User: What chemical problem does this site on the mango protein PHLOEM PROTEIN 2-LIKE A1-like pose for a nanobody?

Advisor: It mixes hydrophobic helix and strand surfaces with polar and charged groups, so a binder must cover the former without burying the latter unpartnered. All structures and binding effects here are computed estimates, untested by experiment.

User: Here are the sequences, numbered sequentially rather than by an antibody scheme.

Target: MATAQVQLPHDLQAVLKGGDPQIHASFDCLNEQRKGRKVIRARELTIFQGDDPSCWKWIFMPDTNGARVEVAESLEIDVLDVCKKFPVQQLTPSKYHLVYFVLRMEDTAFGFEGHPVTFKLLVPGQKPIERKQDLSKLPRKTWAVVPVGTFYGDPGMAGELKISMSEHGAQSKGGLIVNKLVILPLEEE

Starting nanobody: QVQLQESGGGVVGPGGSLRLACAFSGRRFRDYIVAWFRQTPGEERDFVAAILIILGSTSYGDFVEGRFTITRDNAKNTVNLQMNFLKPEDTADYYCAAVSIFDLFDGKGYWGQGTQVTVSS

Modelled complex:
């Protein structure tokens, strides 16, 4: 009998989302030393209006490993648009890769409920990956790993990955902090 | 469509051991967190253990107290729960559950049909 899709059990949800945020922080921290891991800092991302101090402030905060890093906090924005183009030649070839953002929602975050953010991963020659996530569902005041997608690093691949998160609705929003984008090569089975 | 099939339940005396298995199919195994829950009649399901398949990292419920070990077998798309030093309080239906790492915050997951564990005194 096929397993029906059901509401996530509250205990699993608590372990993974709100009751044990260590899984998110530990996931990123435990993979810090993984060979071929690529970290794109917030300053290396293209953030729409990121240099406008009425829209974004740039602050230093502890990373998942405790080191202080510069991150971008949205103040009051109408458009969320964050992207990065990443050369495929810098990837570890012949491995699957996981792409994720590390994000944080402040207690004072607003405007995200009911307005899912669209995450995209465009891999040269492969089907685009698109996921939506309502960021109001993230645990607050802790770093959250938000996956974008996985892909295989074909050795013959050329061009650039295009990775983005966006929400272009008219409603004012803020209190999202963007830490980094990570491209993580996975070990073969 | 994800399908989960539990096996390995049975009857054992106090202090005994059992090994449960959860066979996963239908989607890419590595994209999932797989977990065990247990339920006694009239109660809500209790979290037992979880494993993040892509990395092998694990988490356990407090009542496990080091007695259970969750592992993955990527070659067989199977998650195992080794249960040692079983107590009558461990008597329950044990359910396998899975959620894609891409659906973590949206409350969507899959359940198996369960396997009964009975620890008789």
């Amino acid at each position: 009998m096929a397993t029906a899709q059901v509401q996530l059990p509250h205990d699993l949800q608590a372990v993974l989302k709100g009751g044990d945020p260590q899984i998110h922080a530990s996931f990123d921290c435990l993979n810090e030393q993984r060979k071929g891991r690529k970290v794109i800092r917030a300053r290396e991302l293209t953030i729409f209006q990121g240099d406008d101090p009425s829209c974004w402030k740039w602050i230093f905060m502890p990373d998942t490993n405790g080191a202080r890093v510069e991150v971008a906090e949205s103040l009051e924005i109408d458009v969320l648009d964050v992207c990065k183009k990443f050369p495929v030649q810098q990837l570890t070839p012949s491995k699957y890769h996981l792409v994720y953002f590390v994000l944080r929602m402040e207690d004072t975050a607003f405007g995200f409920e009911g307005h899912p953010v669209t995450f995209k991963l465009l891999v040269p020659g492969q089907k685009p990956i698109e996921r939506k996530q309502d960021l109001s569902k993230l645990p607050r005041k802790t770093w959250a790993v938000v996956p974008v997608g996985t892909f295989y690093g074909d050795p013959g691949m050329a061009g650039e990955l295009k990775i983005s998160m966006s929400e272009h609705g008219a409603q004012s929003k803020g209190g999202l902090i963007v830490n980094k984008l990570v491209i993580l090569p996975l070990e073969e089975e | 469509q994800v399908q989960l099939q539990e096996s390995g339940g049975g009857v054992v005396g106090p202090g005994g051991s059992l090994r449960l298995a959860c066979a996963f199919s239908g989607r890419r195994f590595r994209d999932y967190i797989v977990a065990w829950f247990r339920q006694t009649p009239g109660e809500e399901r209790d979290f037992v253990a979880a494993i993040l398949i892509i990395l092998g990292s694990t988490s356990y419920g407090d009542f496990v107290e080091g007695r259970f070990t969750i592992t993955r077998d990527n070659a067989k798309n199977t998650v195992n729960l080794q249960m040692n030093f079983l107590k009558p309080e461990d008597t329950a239906d044990y359910y396998c559950a899975a959620v894609s790492i891409f659906d973590l915050f949206d409350g969507k997951g899959y359940w198996g049909q369960g396997t009964q564990v009975t620890v008789s005194s």

Each step mutates the running best nanobody. What do F105Y and G107S in CDR3 do?

Advisor: Predicted affinity increases, and both carry forward. Tyr105 keeps phenylalanine's contacts with target His24, Gln133, Lys137, Leu138 and Pro139, adding a hydrogen bond to the Val145 backbone. Ser107 bonds to target Gln13, where glycine had no steady partner. Either bond could contribute.

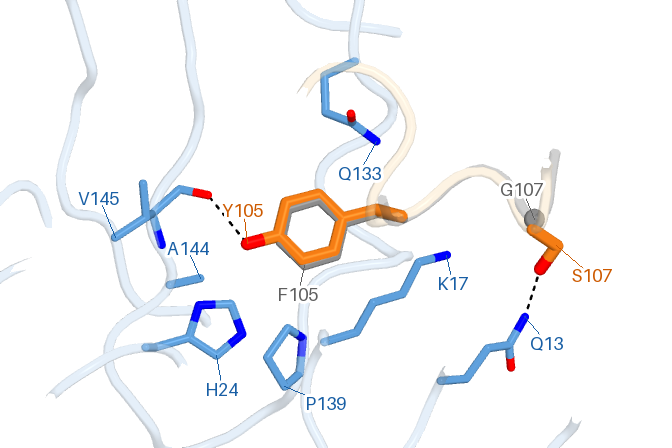
F105Y and G107S near target Gln13, His24 and Val145, with old side chains gray, new ones orange and target residues blue. The close-ups each come from a single predicted structure, whose polar contacts are dashed; the text follows the consensus of the predictions, so the two can differ.

User: What about I33V in CDR1 with F102L in CDR3?

Advisor: The pair is strongly disfavored by the calculation and dropped. Val33 loses isoleucine's contact with target Leu16, Leu102 keeps target Pro147 but loses Gly149, and the binder shifts. The smaller side chains may leave gaps.

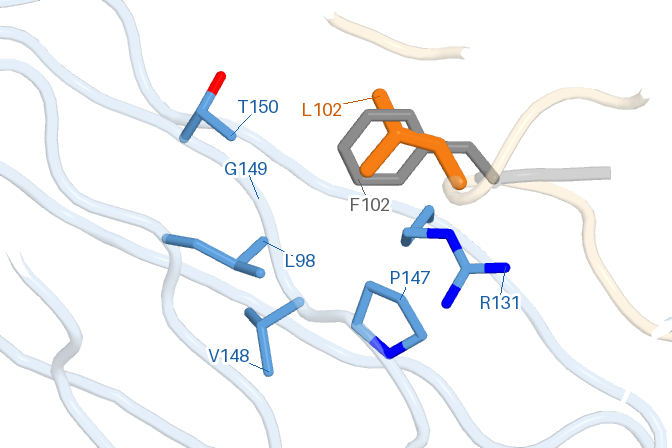
F102L beside target Arg131, Pro147 and Gly149.

User: And L52W, S57I and S59N in CDR2, with G109P in CDR3?

Advisor: The predicted effect is positive, and all four join the running best. The binder repositions, with Trp52 reaching beyond target Phe27 to Ile23 and Val145. Three previously little-used positions engage: Ile57 meets target Phe27 and Leu30, Asn59 meets Ile23, and Pro109 meets Leu12. Broader hydrophobic coverage plausibly explains the joint gain.

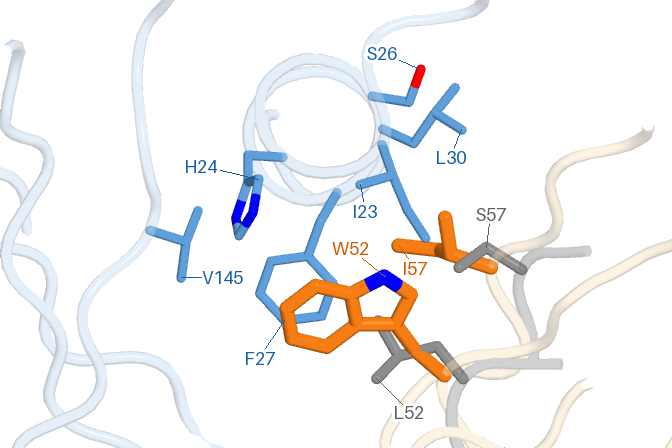
L52W and S57I near target Ile23, Phe27, Leu30 and Val145.

User: How do S100N and S107G in CDR3 fare?

Advisor: Predicted affinity is essentially unchanged, so the running best stays. Position 100 has no lasting contact either way. Gly107 gives up a backbone hydrogen bond to target Gln13, while binder Phe102 gains packing against target Arg131, possibly compensating.

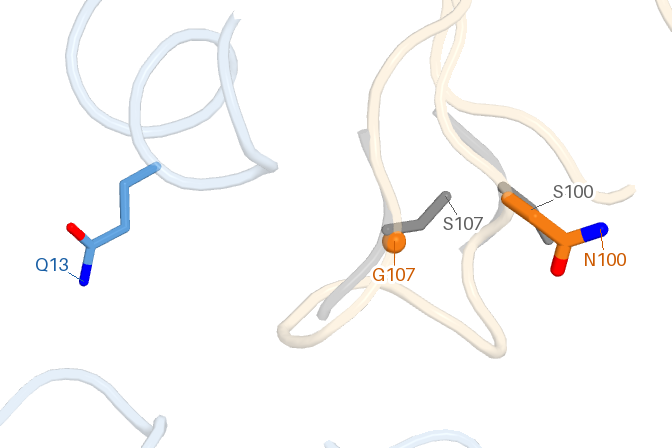
S107G and S100N, shown with target Gln13.

User: What happens with A50H and N59L in CDR2, plus Y105Q and D106H?

Advisor: This variant is predicted to bind far more weakly and is discarded. Ala50 only grazed target Ile23, which Asn59 contacted. Tyr105 bonded to target His24 and Val145, and Asp106 to Gln133 and Lys137. The variant cannot be placed reliably, so its new contacts are unknown.

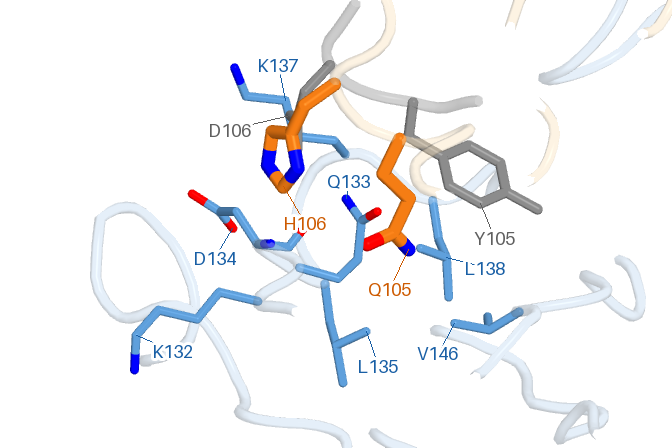
Y105Q and D106H laid onto the earlier pose, near target Gln133, Lys137 and Leu138.

User: And F102S with D103W in CDR3?

Advisor: Predicted affinity decreases sharply, and neither is kept. Phe102 lay against target Pro147 and Gly149, while Asp103 only brushed Arg131. No dependable binding arrangement emerges. Serine probably cannot replace the ring, though tryptophan's bulk might also interfere.

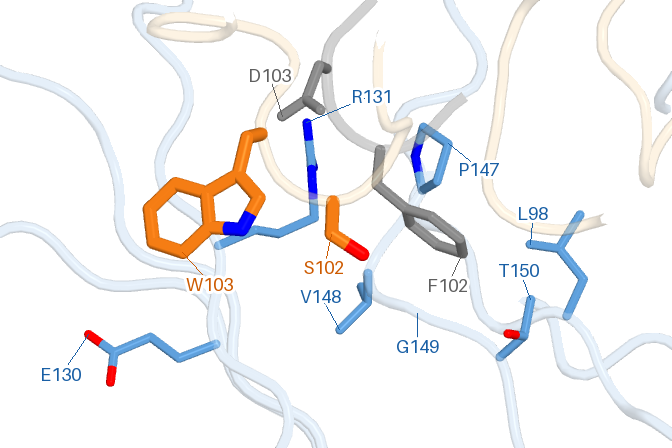
F102S and D103W near target Arg131, Pro147 and Gly149.

User: What about D106Q and K108W in the same loop?

Advisor: The calculation strongly disfavors them, so both are dropped. Gln106 loses aspartate's hydrogen bond to target Gln133 and salt bridge to Lys137. Trp108 reaches target Leu16, unlike lysine, but the binder shifts and CDR2 loses contacts with target Val145, Phe27 and Asn31. That rearrangement may outweigh the new packing.

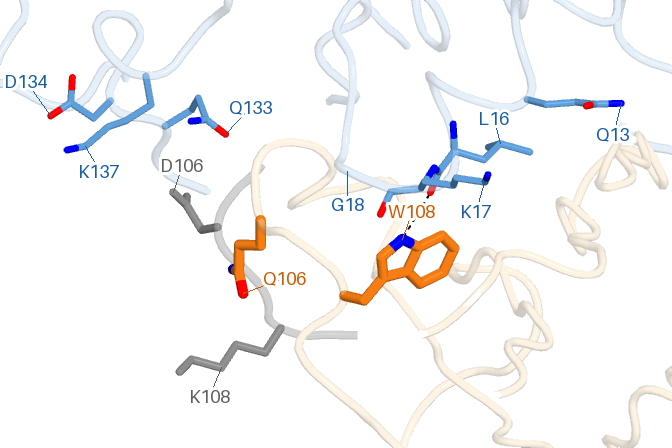
D106Q and K108W near target Leu16, Gln133 and Lys137.

User: How about R28S in CDR1 with F102A, L104F and Y105V?

Advisor: The predicted effect is strongly negative, and the set is discarded. Binder Arg28 and Leu104 touched the target only lightly, whereas Phe102 and Tyr105 were well engaged. Removing both rings is a plausible cause, but the modeled complex is too uncertain to show new contacts.

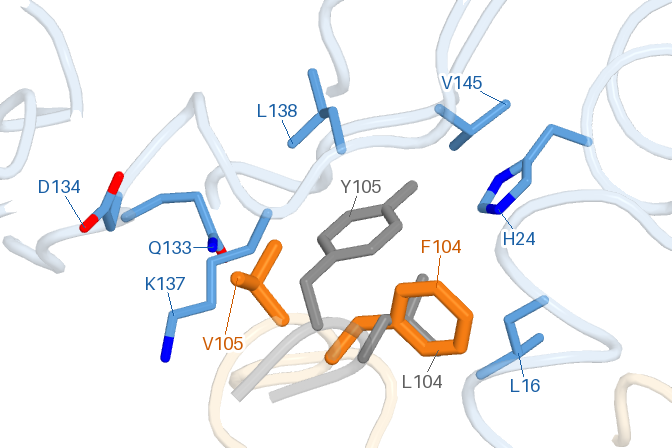
Y105V and L104F laid onto the earlier pose, near target Leu16, His24 and Val145.

User: What does S100N do alongside D106S?

Advisor: This design is predicted to bind more tightly and becomes the running best. Asn100 finds no steady partner, and Ser106 merely skims target Gln13, surrendering aspartate's bonds to Gln133 and Lys137. Elsewhere, binder Leu55 gains a backbone hydrogen bond to target Arg34, Trp111 meets target Asp11, and Phe102 trades its backbone bond to target Arg131 for packing. The benefit may be indirect, since the mutated residues' contacts don't explain it.

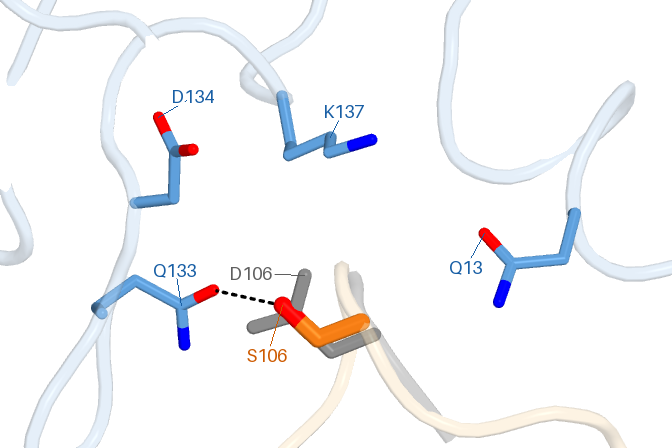
D106S near target Gln13, Gln133 and Lys137.

User: And R30V with A35M in CDR1?

Advisor: Predicted affinity decreases, so neither stays. Val30 loses arginine's contact with target Tyr96. Met35 touches target Leu12 as alanine did, but binder Phe37 loses Leu12 and Phe47 exchanges target Val15 for Ile23, possibly through crowding.

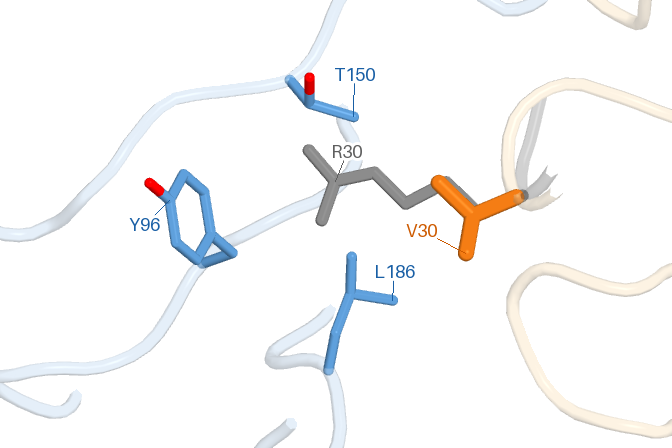
R30V near target Tyr96, Thr150 and Leu186.

User: What about R30W with Y105W?

Advisor: They are heavily disfavored by the calculation and dropped. Trp30 contacts target Leu186 instead of Tyr96. Trp105 only grazes target Gln133, losing tyrosine's packing and hydrogen bonds, and binder Trp52 loses target Val145. The larger ring may not fit tyrosine's niche.

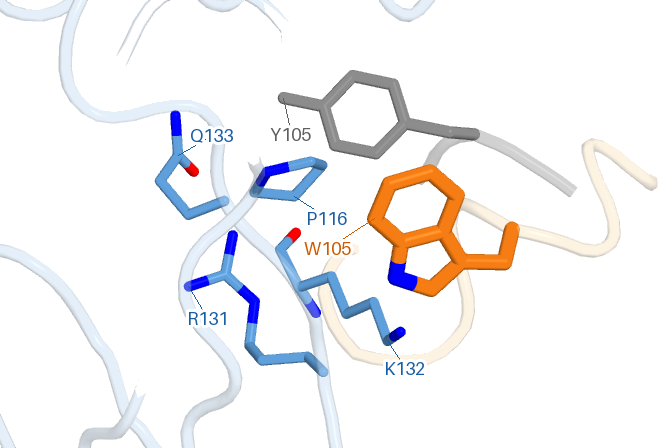
Y105W near target Arg131, Lys132 and Gln133, with the old binder laid onto the new pose.

User: How do W52L, N59S, L104V and P109G fare?

Advisor: Much weaker binding is predicted, and the running best stands. Leu52 keeps only target Phe27, and Ser59 loses asparagine's contact with Ile23 and hydrogen bond to Ser26. Val104 loses target Leu16, Gly109 loses Leu12 and Gln13, and the binder shifts. Three mutations reverse earlier substitutions, supporting their collective value, though L104V may share responsibility.

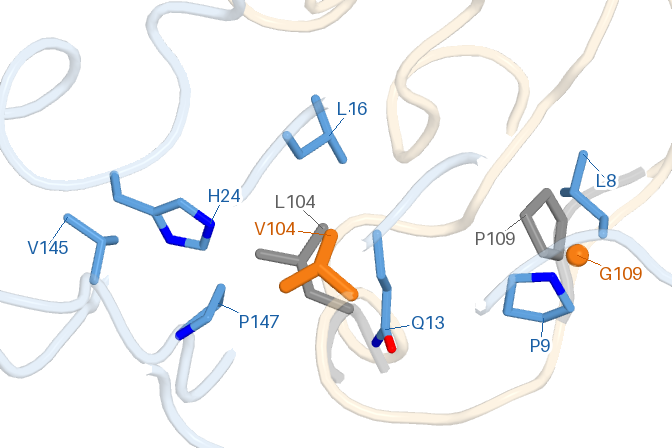
P109G and L104V near target Leu8, Gln13 and Leu16.

User: And F102I with S106D?

Advisor: Predicted affinity decreases steeply, so both are dropped. Asp106 restores the salt bridge to target Lys137, where serine had little contact. Ile102 regains the backbone bond to target Arg131 but packs only against Gly149, whereas phenylalanine also covered Leu98, Arg131, Pro147 and Val148. CDR2 loses contacts too. The polar gains apparently cannot offset these losses.

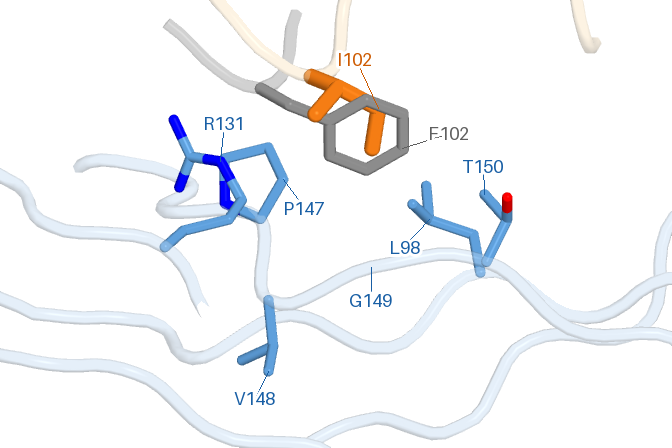
F102I near target Leu98, Arg131, Pro147 and Gly149.

User: What about L55Q in CDR2 with Y105I?

Advisor: The predicted effect is markedly negative, and neither carries forward. Gln55 retains target Phe27, Leu184 and Leu186 and bonds to Arg34, but loses leucine's packing against Asn31 and Arg34. Ile105 stays beside target Lys137 and Leu138 without tyrosine's bonds to His24 and Val145. A polar amide in greasy surroundings and the missing hydroxyl could both cost.

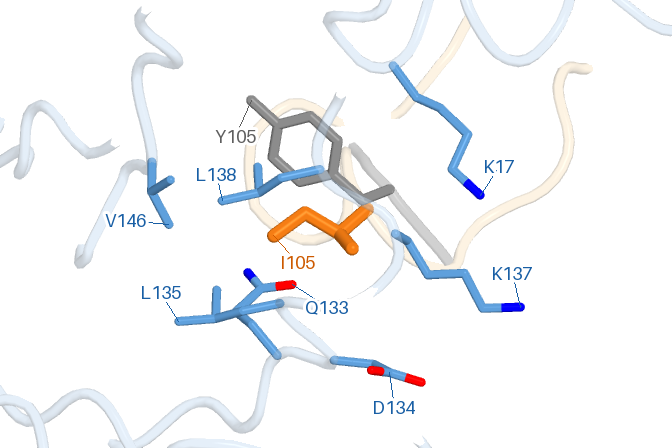
Y105I near target Gln133, Lys137, Leu138 and Val146.

User: And L55T with L104R?

Advisor: The calculation disfavors this pair by a wide margin, and it is discarded. Thr55 keeps only target Phe27, losing Asn31, Arg34, Leu184 and Leu186. Arg104 trades leucine's contact with target Leu16 for hydrogen bonds to His24 and the Val145 backbone, which may not repay the lost hydrophobic burial.

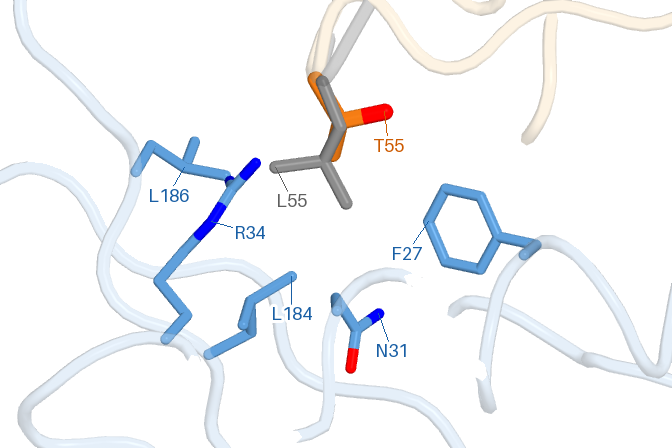
L55T near target Phe27, Arg34, Leu184 and Leu186.

User: Which design is best overall?

Advisor: The one carrying L52W, S57I, S59N, S100N, F105Y, D106S, G107S and G109P. It is predicted to bind far more tightly than the start, with a confidently modeled interface.

Final nanobody: QVQLQESGGGVVGPGGSLRLACAFSGRRFRDYIVAWFRQTPGEERDFVAAIWIILGITNYGDFVEGRFTITRDNAKNTVNLQMNFLKPEDTADYYCAAVNIFDLYSSKPYWGQGTQVTVSS

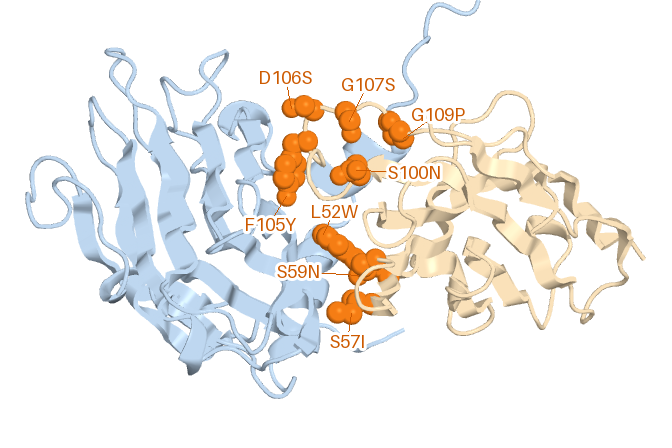
The final complex, with the target pale blue, the binder pale orange and side chains differing from the start as orange spheres.

User: So what does this target want from a binder?

Advisor: The predictions favor broad hydrophobic coverage with well-placed hydrogen bonds, though paired and grouped mutations leave individual credit uncertain. In CDR2, they favor bulky Trp52 and aliphatic Ile54, Leu55 and Ile57 around target Phe27, with Asn59 bonding to target Ser26. In CDR3, they favor Phe102's flat ring against the target strand at Pro147 to Gly149, and Tyr105's ring and hydroxyl near target His24 and Val145. Binder Leu104 covers target Leu16, while Phe37 and Pro109 cover target Leu12.

Small, neutral serine suits binder position 106, where the salt bridge appears dispensable. The predictions argue against replacing Phe102 or Tyr105, shortening Leu55 or making it polar, and adding bulk or charge at the expense of existing packing.